# Editing a nanobody against a Ferroplasma DUF5611 protein

The surface this nanobody covers spans the start of the target's chain, a strand rich in glutamate and threonine, the loop after it, and a neighbouring helical patch. The target is a DUF5611 domain-containing protein from Ferroplasma. All structures and outcomes here are computed predictions, with no experiment behind them.

Target sequence: MRTYPVKKTIKINETYVMETLKSRNLEFQQEGDHIISSYPGLKKIELWTDGKKLYVETETDTQYSNPGETIKFFNNLLEALTGYTTKERKKLISK

Starting nanobody: QVQLVESGGGLVQAGGSLRLSCTASGRTISNDPVAWFRQAPGKERDRVSAISESGSSTWYHDSVKGRFTISRDNAKNTVYLQMNSLKPEDTAVYYCAASELEFNFYLGYYDYWGQGTQVTVSS

Here is the predicted structure of the unmutated complex.
Amino acid sequence: MRTYPVKKTIKINETYVMETLKSRNLEFQQEGDHIISSYPGLKKIELWTDGKKLYVETETDTQYSNPGETIKFFNNLLEALTGYTTKERKKLISK
Amino acid sequence: QVQLVESGGGLVQAGGSLRLSCTASGRTISNDPVAWFRQAPGKERDRVSAISESGSSTWYHDSVKGRFTISRDNAKNTVYLQMNSLKPEDTAVYYCAASELEFNFYLGYYDYWGQGTQVTVSS
Repeated sequence: MRTYPVKKTIKINETYVMETLKSRNLEFQQEGDHIISSYPGLKKIELWTDGKKLYVETETDTQYSNPGETIKFFNNLLEALTGYTTKERKKLISK
Repeated sequence: QVQLVESGGGLVQAGGSLRLSCTASGRTISNDPVAWFRQAPGKERDRVSAISESGSSTWYHDSVKGRFTISRDNAKNTVYLQMNSLKPEDTAVYYCAASELEFNFYLGYYDYWGQGTQVTVSS
């Protein structure tokens, strides 16, 4: 489970997470307060929030042949959900 | 601080077996896909095997398929490489590496590397 800070300008909740996935044409399922999706290269993307932080759990497809697109997608998704760029997230979580 | 520590290397006769371990401290590696690399003298570092966060997805370089098995024990924060039917060509320093998911697992960028463990296979 990975934990990400969320910019104060974003009101993160289940609706915000689902709308962000919909805007990217991703299918998802709800399991309680967790939102389950996938993408080529990621067999599972599990997302949930306590209203302050974003929690993420993944299952990587080690057989997938084009991981560059997967990483671009995932970094873009995290930026949309948290309001922080990849550089900013790495700086914040490396403490 | 994050550290990956490899162990289990050594000298072994051709046809023999070794089990390498990679234990993390300062970070729970169950969140990370993990890979084993090896580097022989005068050669580039090559990826040998990879394992997904839960262990449900694995990858092997063609030169080791059928001989090497990657596994993990997330309760022990450890990844293993079981190496069977070893050949002199397998002689190398073996490294484990873990990626934060934000960086491409397969583009050769890994955030954390171990110091390596020597494997020497004699004929």

Residues are numbered sequentially along each chain, without an antibody numbering scheme. CDR1, CDR2 and CDR3 are the nanobody's binding loops. Each mutant is made from, and compared with, the current lead: the best design so far.

## S to Y at position 52

Problem: If the binder carried S to Y at position 52, would its predicted binding get stronger?

Solution: No, it would weaken sharply. In CDR2, S52 hydrogen-bonds to the target's E59 and rests against its T60. The mutant cannot be placed reliably, perhaps because tyrosine's ring crowds this spot and carries the hydroxyl too far out.

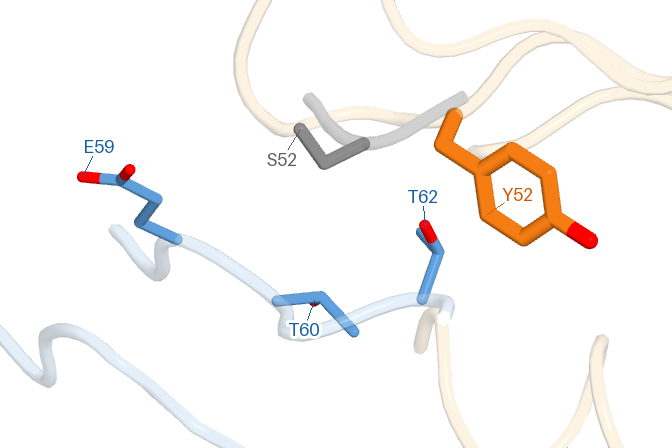
S to Y at position 52 near target E59, T60 and T62, with the old side chain gray, the new one orange and target residues blue. Each close-up shows one of several predicted models, with close polar atoms joined by dashes; some don't hold up in repeat predictions, and the text doesn't count them.

## S to R at position 57

Problem: Does S to R at position 57 reduce the binder's predicted affinity?

Solution: Yes, it reduces it greatly. S57 in CDR2 lies against target T62, hydrogen-bonding to both its backbone and its side chain. With arginine, no dependable binding position emerges. A long, charged side chain probably cannot reproduce such short-range pairing.

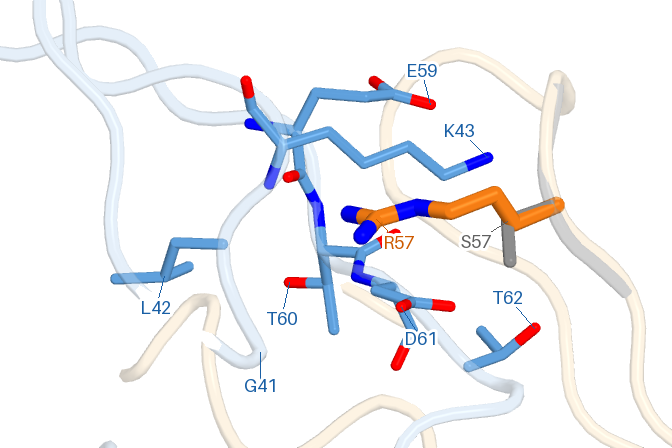
S to R at position 57, overlaid on the lead's pose near target K43, E59 and T62.

## S to T at position 57

Problem: Does S to T at position 57 strengthen the binder's modelled hold?

Solution: No, predicted binding gets much weaker. Threonine retains a hydroxyl like the one serine offers target T62, yet the complex becomes uncertain. Together with arginine, this suggests a site too snug for even an extra methyl group.

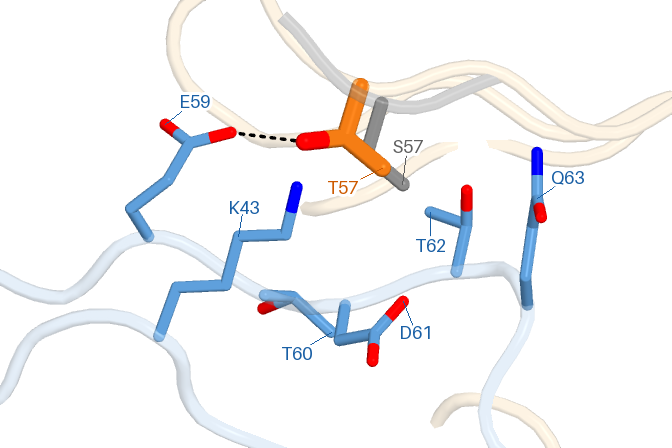
S to T at position 57 near target D61, T62 and Q63.

## F to L at position 103

Problem: Gain, loss or no change in predicted binding from F to L at position 103?

Solution: Essentially no change. F103 in CDR3 leans on target T86 and K90, while the smaller leucine finds no lasting contact. That packing seems to contribute little. The current lead keeps phenylalanine.

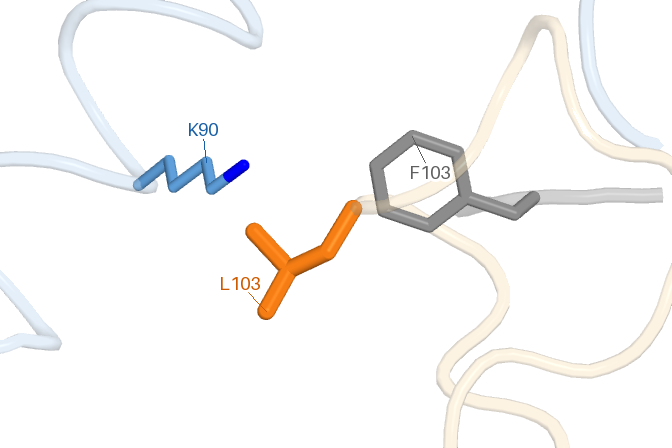
F to L at position 103 near target K90, with the old binder overlaid on the new pose.

## P to Y at position 33 and F to W at position 103

Problem: If the binder carried P to Y at position 33 and F to W at position 103, would its predicted binding get stronger?

Solution: No, it would be far weaker. In the current lead, P33 of CDR1 sits against target T60, and binder F103 against target T86 and K90. Both edits add bulk, and one removes proline's backbone constraint. With no trustworthy arrangement for the mutant, neither edit can be singled out.

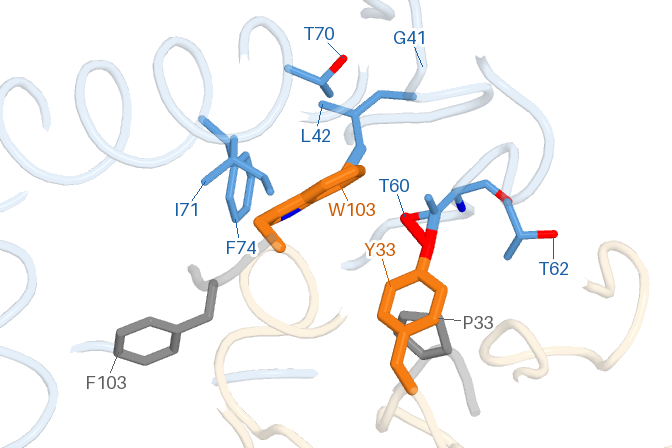
P to Y at position 33 and F to W at position 103, with target T60, T62, I71 and F74.

## S to G at position 52

Problem: Does S to G at position 52 reduce the expected affinity?

Solution: Yes, it reduces it. Glycine removes the side chain that bonds to target E59 and touches target T60, and the binder's placement becomes doubtful. Since shrinking and enlarging both hurt, serine probably supplies a useful hydroxyl at a suitable reach.

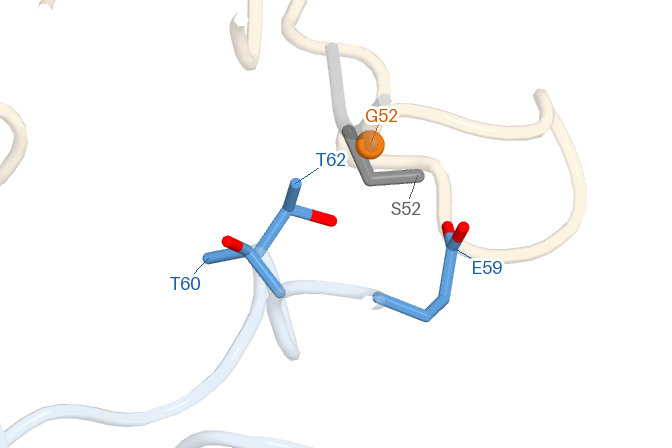
S to G at position 52 near target E59, T60 and T62.

## G to D at position 55

Problem: Does G to D at position 55 strengthen the binder's computed grip?

Solution: No, the computed grip gets much weaker. G55 in CDR2 only grazes target E59, and the mutant has no convincing fit. Aspartate could repel that glutamate, but the loop may also need a backbone shape that glycine adopts most easily.

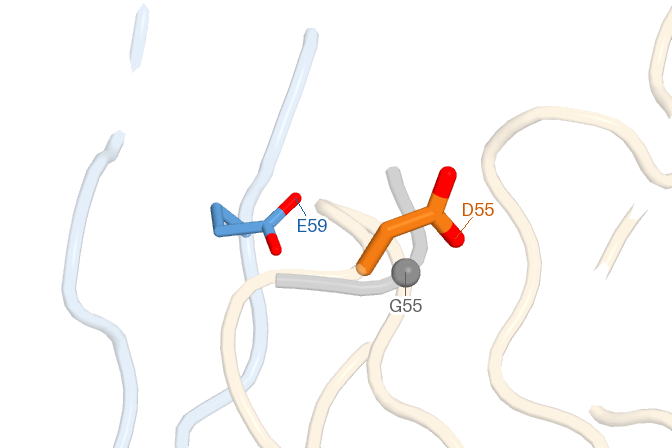
G to D at position 55, overlaid on the lead's pose near target E59.

## R to K at position 27 and S to R at position 52

Problem: Gain, loss or no change from R to K at position 27 with S to R at position 52?

Solution: A large predicted loss. R27 in CDR1 lies near the similarly charged target R2, and lysine keeps that positive charge. Arginine at 52 could attract target E59, but is much longer than the serine bonded there. The mutant's position is unresolved. Earlier results cast suspicion on position 52, though this pair does not isolate it.

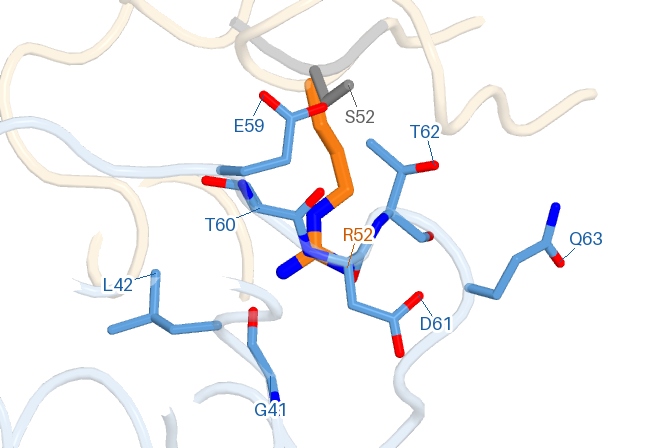
S to R at position 52, overlaid on the lead's pose near target E59, T60 and T62.

## Y to F at position 106

Problem: If the binder carried Y to F at position 106, would its modelled binding get stronger?

Solution: No, it would stay about the same. Y106 in CDR3 has no consistent target contact. Without the hydroxyl, the ring settles against target T60 and P67, but added contact brings no clear benefit, and the edit is not kept.

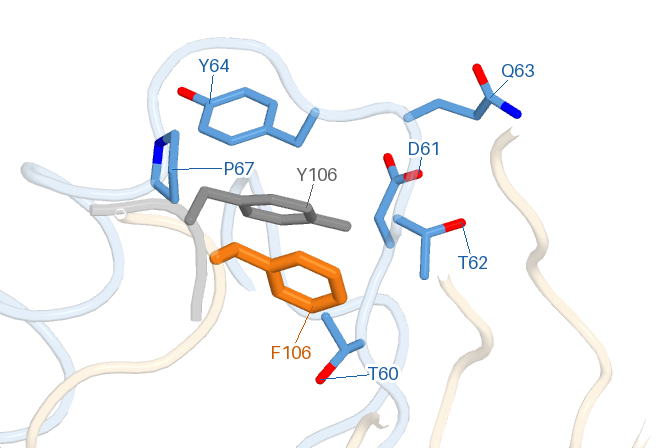
Y to F at position 106 near target T60, Y64 and P67.

## V to M at position 34 and Y to T at position 106

Problem: Do V to M at position 34 and Y to T at position 106 reduce predicted affinity?

Solution: No, they raise it, and this mutant becomes the current lead. Neither position 34 in CDR1 nor 106 in CDR3 steadily touches the target, before or after. Elsewhere, binder E100 gains a backbone hydrogen bond to target R2, while binder S57 loses its backbone bond to target T62. The effect may come indirectly through loop shape, and neither edit can take sole credit.

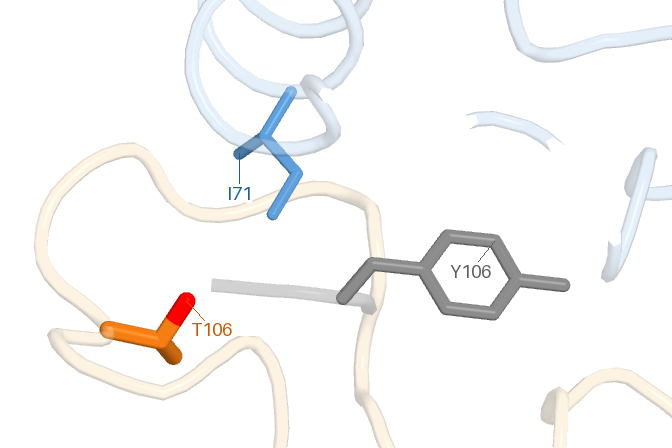
Y to T at position 106 near target I71, with the old binder overlaid on the new pose.

## L to Q at position 101

Problem: Does L to Q at position 101 strengthen the binder's predicted hold?

Solution: No, predicted binding gets weaker. L101 in CDR3 nestles against target T58 and F74, whereas glutamine merely brushes target R2, I71 and N75. Binder E100 also loses its bond to target R2, and binder F103 and Y109 lose their packing against target T86 and I71, respectively. A polar amide seems a poor substitute for leucine beside an aromatic ring.

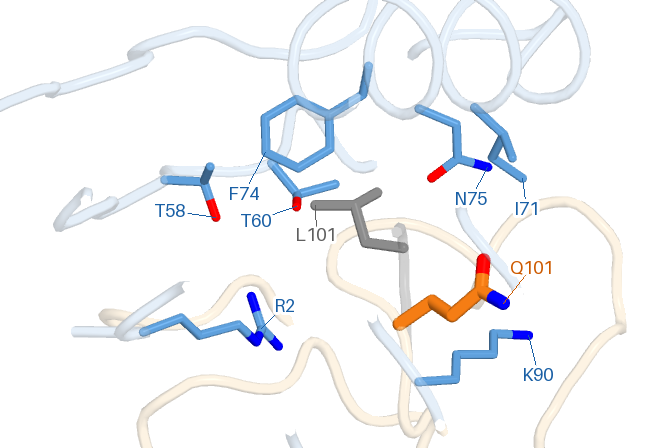
L to Q at position 101 near target R2, T58, I71, F74 and N75.

## N to T at position 31

Problem: Gain, loss or no change from N to T at position 31?

Solution: A predicted loss. In CDR1, threonine preserves asparagine's packing against target M1 and R2 and its backbone bond to the latter. The hydrogen bond to the backbone of target M1 disappears, plausibly because threonine is too short. Binder E102 also loses its hydrogen bond to target Y4.

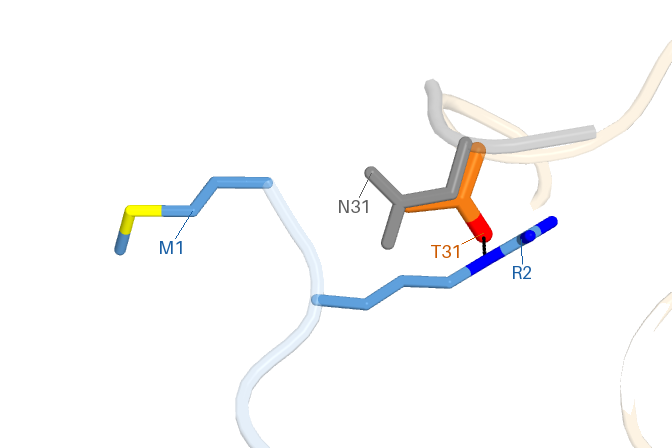
N to T at position 31 beside target M1 and R2.

## G to S at position 55

Problem: If the binder carried G to S at position 55, would its expected binding get stronger?

Solution: No, it would weaken greatly. Glycine hardly meets target E59, yet serine leaves the binder without a credible placement. Because small, neutral serine fails as aspartate does, charge alone cannot explain both. A need for glycine's flexibility or minimal size is more likely.

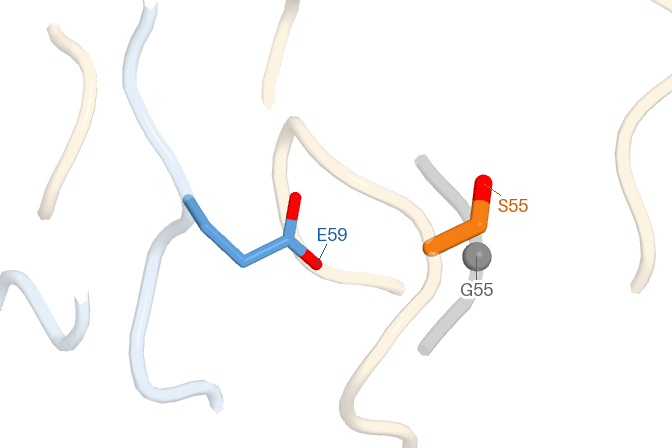
G to S at position 55, overlaid on the lead's pose near target E59.

## S to R at position 54

Problem: Does S to R at position 54 reduce the computed affinity?

Solution: No, it raises it, and the edit joins the current lead. S54 in CDR2 bonds to target E59 through both side chain and backbone. Arginine keeps the backbone bond, lies along that glutamate and forms a salt bridge with target E57. Binder E53 and G55 gain backbone bonds to target E59, and binder S52 now rests against it too. A long, positive side chain appears well suited to this acidic strand.

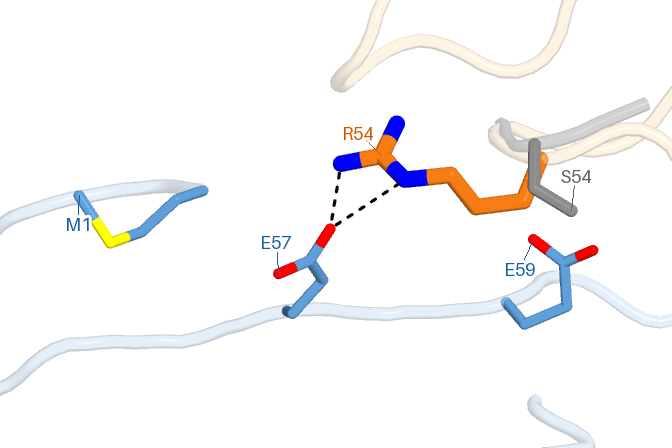
S to R at position 54 near target M1, E57 and E59.

## E to S at position 100

Problem: Does E to S at position 100 strengthen the binder's modelled hold?

Solution: Yes, it strengthens predicted binding, and the edit is carried forward. Either residue at this CDR3 position makes a backbone hydrogen bond to target R2. Nearby, the backbone bond to target N75 passes from binder E102 to binder L101, while binder E102 and F103 stop touching target F74 and T86, respectively. Serine may let the loop settle differently, but the contacts do not clearly explain the gain.

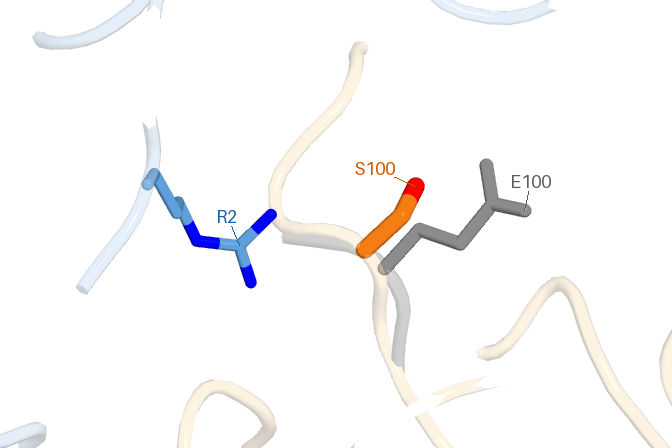
E to S at position 100 beside target R2.

## S to H at position 52 and W to H at position 59

Problem: Gain, loss or no change from S to H at position 52 with W to H at position 59?

Solution: A large predicted loss. In CDR2, S52 bonds to target E59 and fits against target E59 and T60, while binder W59 covers target T62. With both histidines, no well-defined complex appears. Crowding at 52 would fit earlier mutants, but the smaller ring at 59 may also contribute.

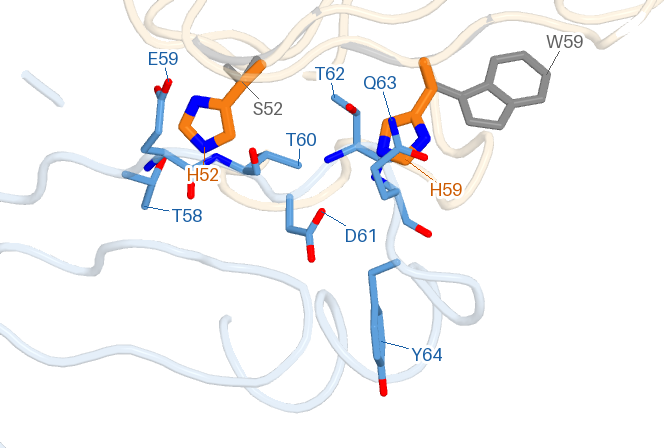
S to H at position 52 and W to H at position 59, overlaid on the lead's pose near target E59, T60 and T62.

## S to A at position 52 and L to Q at position 101

Problem: If the binder carried S to A at position 52 and L to Q at position 101, would its predicted binding get stronger?

Solution: No, it would weaken severely. Alanine still touches target E59 and T60 but lacks serine's hydrogen bond. Glutamine gives up leucine's packing against target R2, T58 and F74 and its backbone bond to target N75, only skimming target R2 and T60. Binder P33 and A50 lose their packing against target T60 and T62, and binder S56 loses its bond to target K43. Both edits plausibly hurt, though their shares are unknown.

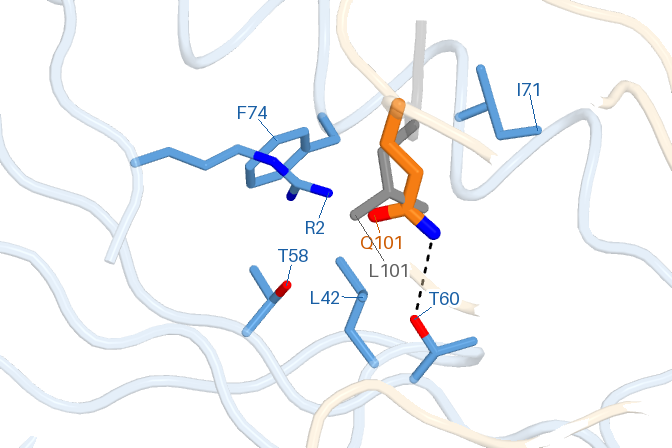
L to Q at position 101 near target R2, T58, T60 and F74.

## The resulting design

The best design carries V to M at position 34, S to R at position 54, E to S at position 100 and Y to T at position 106. It is predicted to bind far better than the starting nanobody, with a confidently modelled interface.

Final sequence: QVQLVESGGGLVQAGGSLRLSCTASGRTISNDPMAWFRQAPGKERDRVSAISERGSSTWYHDSVKGRFTISRDNAKNTVYLQMNSLKPEDTAVYYCAASSLEFNFTLGYYDYWGQGTQVTVSS

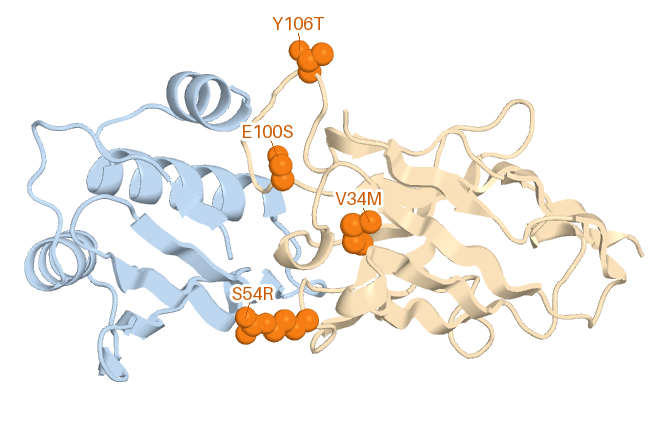
The whole final complex, with the target pale blue, the binder pale orange and side chains that differ from the start as orange spheres.

## What this target wants from a binder

The predictions favor a close, polar fit between CDR2 and the target's stretch from E57 to Q63. On the binder, that means serine at 52 and 57 for short hydrogen bonds, glycine at 55, and arginine at 54 to reach the acidic strand.

Around target M1 and R2, they favor asparagine at binder position 31, beside the untested salt bridge from binder D32 to target R2. In CDR3, they favor hydrophobic leucine at 101 against target T58 and F74, and serine over glutamate at 100. Binder M34 and T106 are supported only as a pair, while position 103 tolerates leucine in the starting design.

The modelled results argue against enlarging binder S52 or S57, removing the hydroxyl at 52, adding a side chain at 55, shortening 31 to threonine, or putting polar glutamine at 101.